Q: The target is a PIN domain-containing protein from Bacteroidota: MGKSYLIDTNVFTKYIQGELSEKGDELLDNIFNTFSCKISVITRIELLSWNTNPTTLSLIEEFINISEEFGLTEDVIGKTSEIRRNLKVRLPDAVIAATAFVNDLILISDNDSDFGKIPSLRYINPTKLK

The starting nanobody, numbered sequentially along its chain, is: EVQLVESGGGVVQPGGSLRLSCAASGFNFSMSVMSWVRQAPGKGPEWVSSIAGPEDTTLYADSVKGRFTISRDNSKNTLYLQMNSLRPEDTALYYCARDGPSLSPDDPGGYYRHSSQGTLVTVSS

Here is the predicted structure of the unmutated complex.
């Protein structure tokens, strides 16, 4: 398998809360079991910004630890700027989409309205997999 | 298919000990918050203990702290509850659950994605 998955904040929280579809749960389980999980630095910031209980914090820390993190490289910054010039997408989402583009990743997200309108972005919504 | 199967319940004298086990399958056990919950006759469910994360972070209800120990073996997908110094008020149906937490620090929620059938623990002289 040559593919890697960029997972956004909402997907992780929905996974632990049981809000993905059965097939979405299977996808996430496989990603975690094969260590093919990637995150943006934006995702780490969003996850660590949550005020939550200690057992959920422990899962967040494990998720971050097993994931490869991508930062704001020049290529990511440039692509983010391009997306924002052409589409009305919030800055955190634009960074995440740009990260997926630049690093040839499949974005795993539930935000169809923002990511569905970005041309050529490979993306899977695990709340809707059948 | 998700399955949670518990064992180890029974009748014990006050001050006695029991160890409950819960075998899990069909989901990523180590990436889950796992919990023990009990329900005494005529009462609603009461959260007992939870375990999560790579360092096995544990939480306990005040009523069981110092007497009960939650643990797990991720290689066997098995959750445990060691219950010591049992009291008559510990009498309840005990079940294990895969927790779907609320993410709130003040309200961990009572939503359990999957629950076992339960095993009866009776503490009586």
């Amino acid at each position: 398998m040559g593919k890697s998955y960029l997972i956004d904040t909402n997907v992780f929280t929905k996974y632990i809360q049981g809000e993905l579809s059965e097939k979405g749960d299977e996808l996430l389980d496989n990603i975690f079991n094969t260590f093919s999980c990637k995150i943006s630095v934006i995702t780490r910031i969003e996850l660590l910004s949550w005020n939550t209980n200690p057992t959920t914090l422990s899962l967040i820390e494990e998720f971050i630890n097993i994931s490869e993190e991508f930062g704001l490289t020049e290529d990511v910054i440039g692509k983010t700027s391009e997306i924002r010039r052409n589409l009305k997408v919030r800055l955190p989402d634009a960074v995440i989409a740009a990260t997926a583009f630049v690093n040839d990743l499949i974005l795993i997200s539930d935000n169809d309205s923002d990511f569905g309108k970005i041309p050529s972005l490979r993306y899977i919504n695990p709340t809707k997999l059948k | 298919e998700v399955q949670l199967v518990e064992s180890g319940g029974g009748v014990v004298q006050p001050g006695g000990s029991l160890r409950l086990s819960c075998a899990a399958s069909g989901f990523n056990f180590s990436m889950s918050v796992m919990s023990w919950v009990r329900q005494a006759p005529g009462k609603g469910p009461e959260w007992v203990s939870s375990i999560a994360g790579p360092e096995d972070t544990t939480l306990y209800a005040d009523s069981v702290k110092g007497r009960f120990t939650i643990s797990r073996d991720n290689s066997k997908n098995t959750l445990y509850l060691q219950m010591n110094s049992l009291r008559p008020e510990d009498t309840a149906l005990y079940y294990c659950a895969r927790d779907g937490p609320s993410l709130s620090p003040d309200d961990p929620g009572g939503y359990y994605r999957h629950s076992s059938q339960g095993t009866l623990v009776t503490v009586s002289s």

A: All structures and outcomes here are computed predictions, not binding measurements.

Q: The first design changes nanobody Leu59 to Val, Asp99 to Glu, Pro108 to Asn and Tyr111 to Phe. Leu59 rests against target Thr55, while the others only graze the target. What happens?

A: Predicted binding is reduced, so the start remains the parent sequence. No reliable complex emerges to explain the loss.

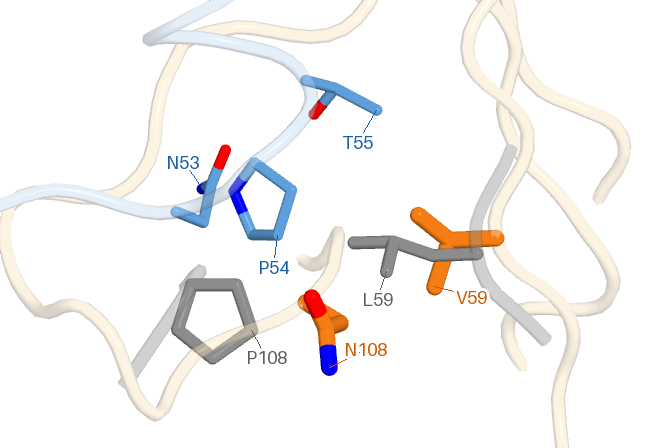
Leu59 to Val and Pro108 to Asn appear near target Asn53, Pro54 and Thr55, with old side chains gray, new ones orange and target residues blue. In every panel, a dashed line is a polar contact in that particular model; the text counts only contacts that most of the models share.

Q: What about Asn28 to Ser, Ser30 to Leu, Gly100 to Ala and Pro101 to Glu? Asn28 hydrogen-bonds to target Asn33, Pro101 contacts target Ile16 and Gln17, and the others touch lightly.

A: Predicted binding is greatly improved, and this becomes the parent sequence. Glu101 pairs backbones with target Ile16 and hydrogen-bonds to target Thr55 and Thr56. Unlike proline, glutamate has a backbone NH to donate, and its carboxylate suits threonine hydroxyls. That probably helps, but credit may be shared: Ser28 meets target Asp29 and Phe32, and Leu30 lies against target Phe35 and Glu62.

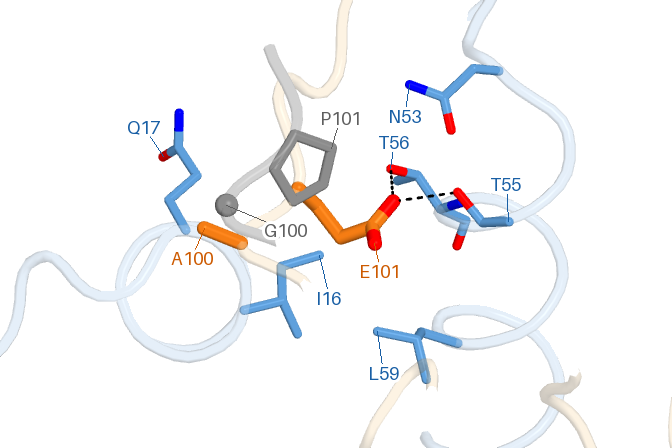
Pro101 to Glu and Gly100 to Ala are shown with target Ile16, Gln17, Thr55 and Thr56.

Q: Suppose Ser28 goes to Asn, Leu30 to Val and Glu101 to Pro, along with Met31 to Phe? Met31 nestles among target Phe12, Phe32, Glu62, Phe63 and Ile66.

A: That design scores far below the parent sequence. Phe31 keeps the same neighbors, but positions 28, 30 and 101 now only skim the target, so their lost hydrogen bonds and packing are the likelier cause.

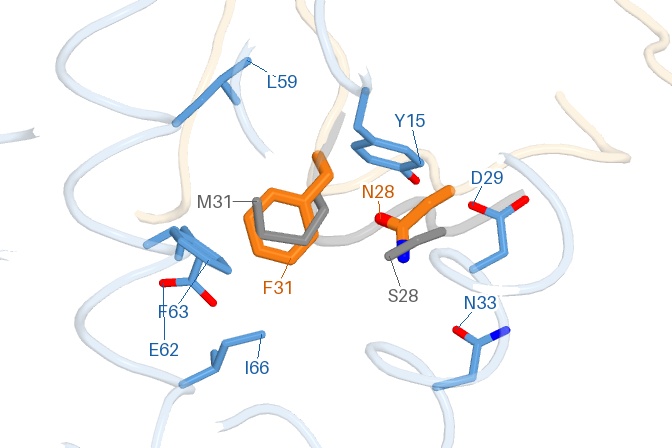
Met31 to Phe and Ser28 to Asn are shown with target Asp29, Asn33, Phe63 and Ile66.

Q: And Met31 to Leu, Ala52 to Asn, Pro54 to Tyr and Leu103 to Trp? Ala52 hardly makes contact, Pro54 meets target Glu61 and Glu62, and Leu103 lies against target Thr13, Ile16, Gln17 and Thr56.

A: It is far inferior by the score. Its placement is uncertain, though the large rings may not fit where proline and leucine do.

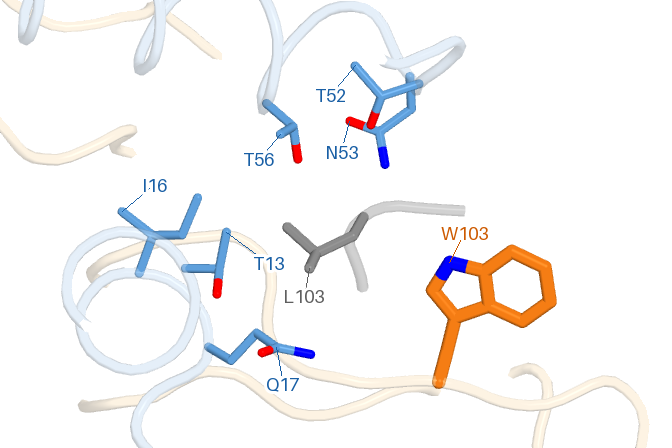
Leu103 to Trp is overlaid on the parent's pose beside target Thr13, Ile16 and Gln17.

Q: How do Phe27 to Tyr, Leu30 to Val, Gly53 to His and Glu101 to Arg fare? Phe27 and Gly53 are marginal contacts, Leu30 meets target Phe35, and Glu101 holds the target threonines.

A: Predicted binding is sharply reduced, with no dependable pose. Arginine cannot accept hydrogen bonds as a carboxylate does, which may contribute.

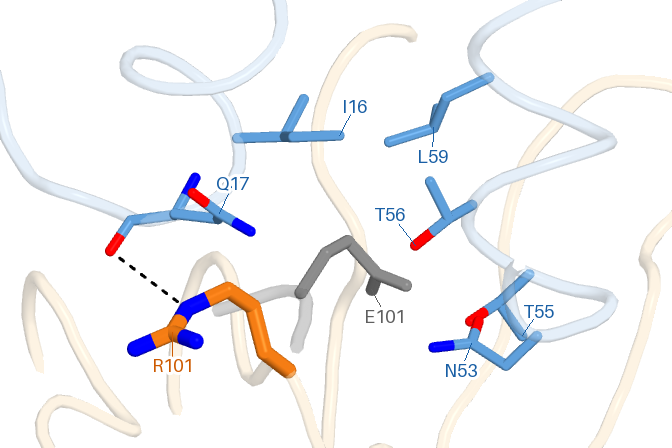
Glu101 to Arg is shown with target Ile16, Thr55 and Thr56.

Q: Next come Val33 to Thr, Ala52 to Ser, Thr57 to Val and Ser104 to Asp. Val33 touches target Thr55 and Leu59, Ala52 and Thr57 brush target Ser58, and Ser104 has a backbone hydrogen bond with target Asn53.

A: This design scores above the parent sequence and replaces it. Thr33, Ser52 and Val57 gather around target Thr55, and Val57 also reaches target Pro54. Ser52 and the unchanged binder Asp56 gain hydrogen bonds to target Ser58, while Asp104 keeps the backbone bond. Small side chains seem to suit this partly polar helix, though no mutation is tested alone.

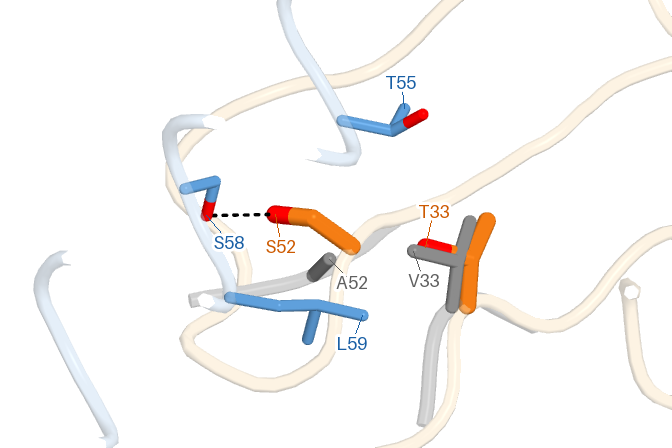
Val33 to Thr and Ala52 to Ser are shown with target Thr55, Ser58 and Leu59.

Q: What if Ser28 returns to Asn, Ser52 to Ala, Val57 to Thr and Glu101 to Pro? Their target partners include Asp29, Ser58, Pro54 and Thr56, respectively.

A: The score falls far below that of the parent sequence. Thr57 retains its packing and Asn28 still hydrogen-bonds, but positions 52 and 101 lose their hydrogen bonds. Binder Ser102 also loses backbone bonds to target Thr52 and Thr56, suggesting that proline disturbs the surrounding loop.

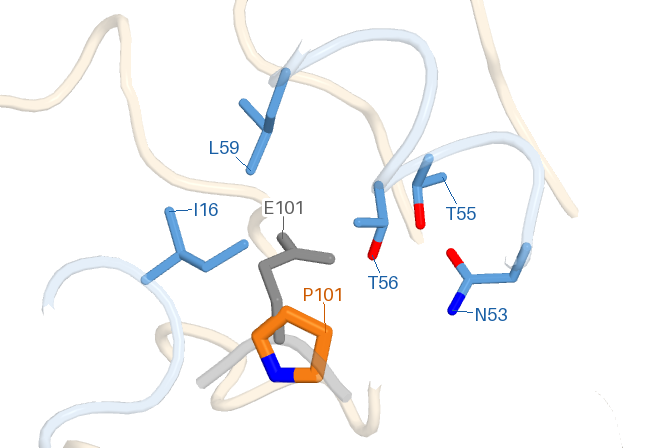
Glu101 to Pro is shown with target Ile16, Thr55 and Thr56.

Q: Consider Phe27 to Trp, Ser52 to Thr, Glu101 to Arg and Asp107 to Leu. Ser52 and Glu101 both contact target Thr55, and the others sit at the fringe.

A: Predicted binding is greatly reduced, and the nanobody cannot be placed reliably. Arg101 is again a suspect, though not the only one.

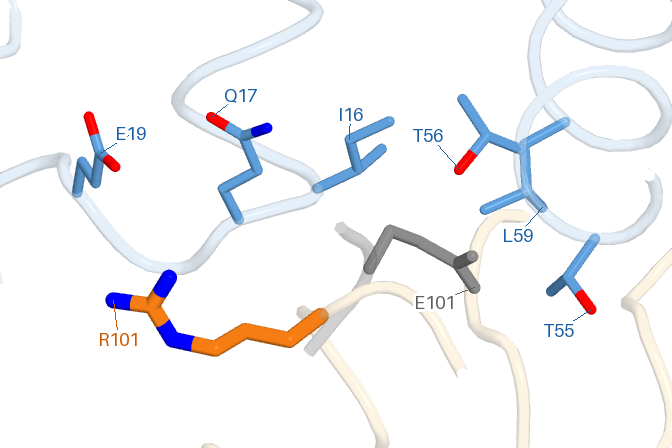
Glu101 to Arg is shown with target Ile16, Glu19, Thr55 and Thr56.

Q: What follows from Ser28 to Thr, Met31 to Val, Ser32 to Phe and Asp104 to His? Ser28 and Met31 touch target Phe32, Ser32 grazes target Leu59, and Asp104 bonds to target Asn53.

A: By the score, it is far inferior. Without a trustworthy structure, one guess is that valine is too short to reach the target's phenylalanine cluster.

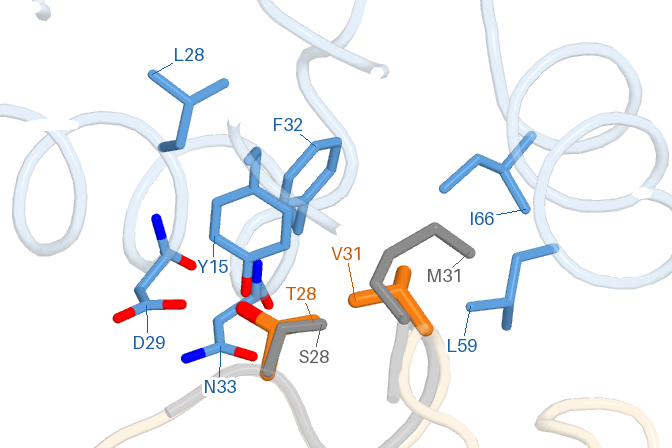
Met31 to Val and Ser28 to Thr are overlaid on the parent's pose near target Asp29, Phe32 and Ile66.

Q: And Ser52 to Asn, Asp56 to Tyr, Val57 to Leu and Glu101 to Tyr? All contact the target helix carrying Thr55 and Ser58.

A: This scores far below the parent sequence and yields no convincing complex. Every replacement is larger, so crowding and lost hydrogen bonds are plausible.

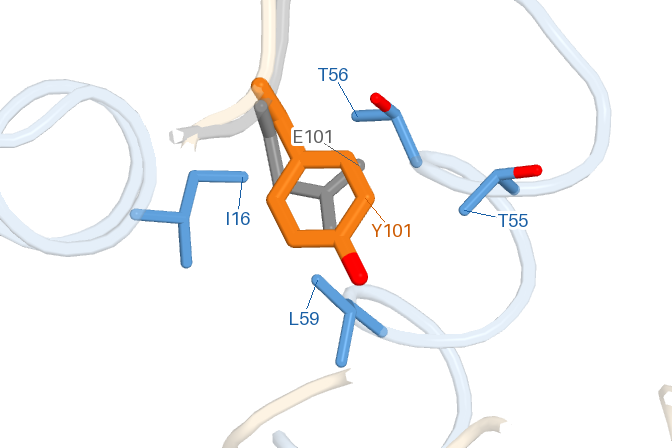
Glu101 to Tyr is shown with target Ile16, Thr55, Thr56 and Leu59.

Q: How about Phe27 to Ser, Thr33 to Asn, Gly53 to Arg and Asp99 to Leu? Only Thr33, against target Thr55, makes much contact.

A: Predicted binding is heavily reduced and the pose is unresolved. The sparse original contacts do not explain so large a loss.

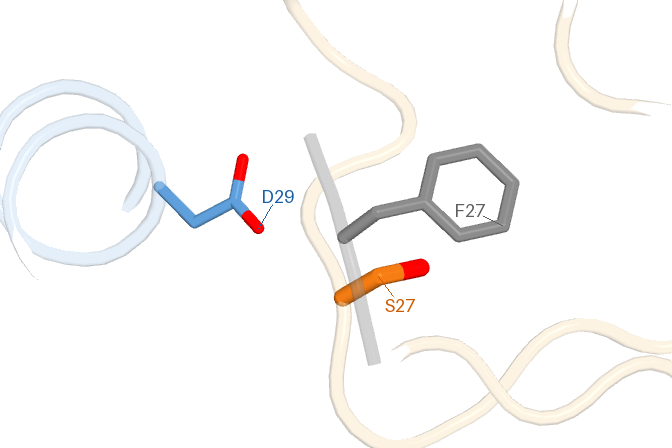
Phe27 to Ser is shown with target Asp29.

Q: Take Leu30 to Lys, Ser32 to Trp, Asp104 to Gln and Pro105 to Ser. On the target, they respectively touch Glu62, Leu59 (faintly), Asn53 and Thr52.

A: The design scores far below the parent sequence. Trp32 gains contacts with target Tyr15 and Ile16, but the other mutated positions largely disengage, and binder Arg98 and Arg113 lose their hydrogen bonds to target Tyr15. The losses apparently outweigh the gain.

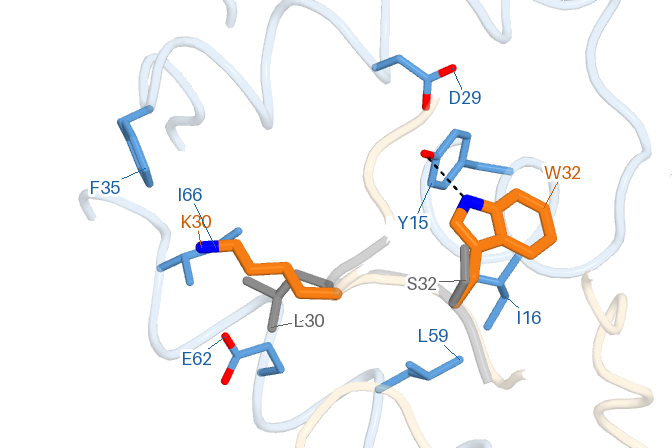
Ser32 to Trp and Leu30 to Lys are shown with target Tyr15, Ile16, Phe35 and Glu62.

Q: What of Pro54 to Ala, Glu55 to Gly, Glu101 to Leu and Tyr111 to Arg? Binder Pro54 rests on target Ser58 and Glu62, Glu101 bonds to the target threonines, and the others lack steady contacts.

A: Predicted binding is much reduced. Leu101 keeps the backbone pairing with target Ile16 but loses the threonine bonds, suggesting that hydrophobic packing is no substitute for them.

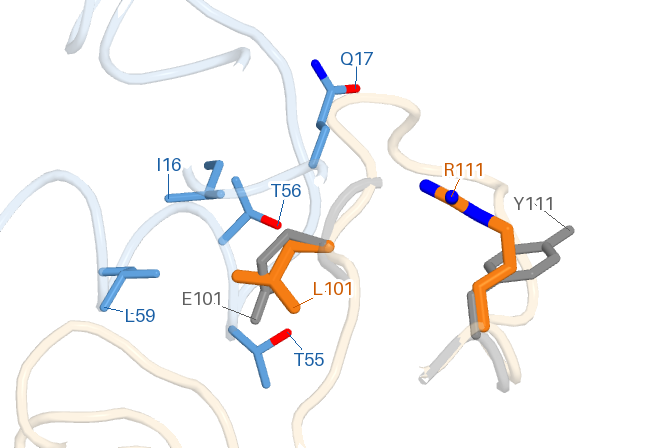
Glu101 to Leu and Tyr111 to Arg are shown with target Ile16, Gln17, Thr55 and Thr56.

Q: And if Pro54 to Ala and Tyr111 to Arg instead accompany Glu101 to Ala and Leu30 to Arg? Leu30 lies against target Glu62.

A: It is inferior by the score, though less severely. Ala101 likewise keeps the backbone pairing without the threonine bonds. Arg30 touches target Phe35 and forms a salt bridge with target Glu62, which may partly compensate.

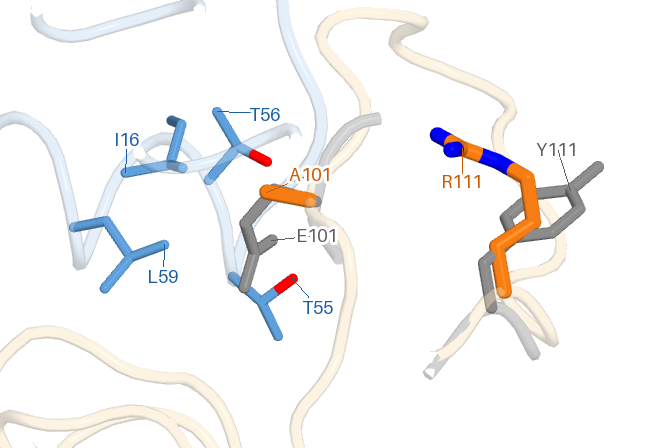
Glu101 to Ala and Tyr111 to Arg are shown with target Ile16, Thr55 and Thr56.

Q: What do Gly26 to Gln, Val57 to Ala, Arg98 to Tyr and Leu103 to Glu do? Gly26 brushes target Asp29, Val57 meets target Pro54 and Thr55, Arg98 bonds to target Tyr15, and Leu103 sits against target Thr13, Gln17 and Trp50.

A: They leave predicted binding greatly reduced, with no credible pose. Putting a charge in leucine's niche could be costly, as could losing the Arg98 bond.

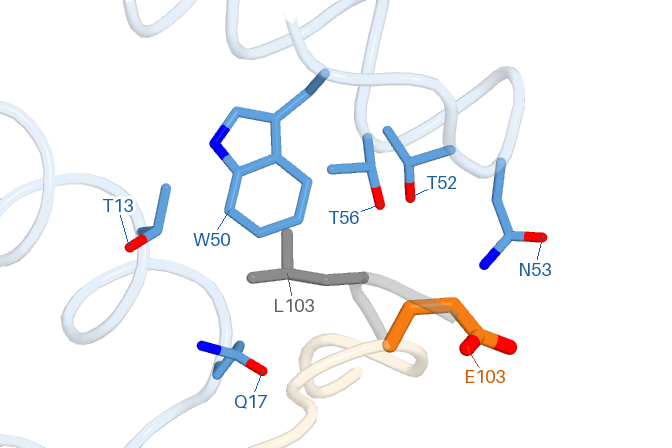
Leu103 to Glu is overlaid on the parent's pose beside target Thr13, Gln17 and Trp50.

Q: Which design is best overall?

A: The sixth, which scores far above the start and has a confidently predicted interface. It carries Ser28, Leu30, Thr33, Ser52, Val57, Ala100, Glu101 and Asp104: EVQLVESGGGVVQPGGSLRLSCAASGFSFLMSTMSWVRQAPGKGPEWVSSISGPEDVTLYADSVKGRFTISRDNSKNTLYLQMNSLRPEDTALYYCARDAESLDPDDPGGYYRHSSQGTLVTVSS

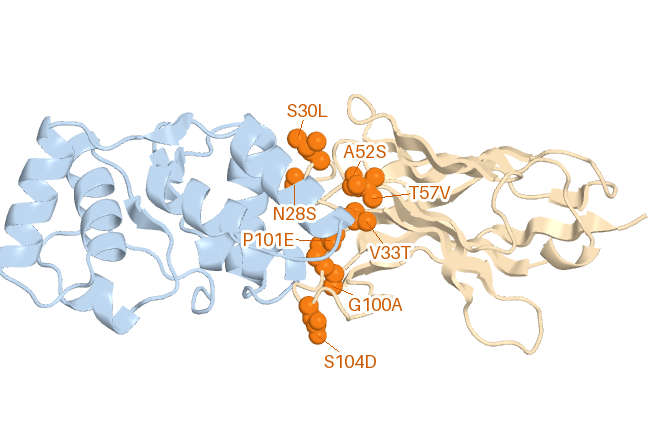
The final complex shows the target in pale blue and the binder in pale orange, with mutated side chains as orange spheres.

Q: What does this target want from a binder?

A: The predictions favor glutamate at binder position 101, pairing backbones with target Ile16 and hydrogen-bonding to target Thr55 and Thr56. Beside it, binder residues 102 to 104 supply backbone hydrogen bonds, with leucine at 103 against target Trp50. They also favor a sizable hydrophobic residue such as Met31 at the target's phenylalanine cluster, small residues at 33, 52 and 57 around target Thr55, and arginines at 98 and 113 near target Tyr15.

Designs that replace Glu101, put bulky residues against the target's Thr55 helix, or place tryptophan or glutamate at 103 all score lower. Because the mutations come in groups, each single-position preference remains an inference.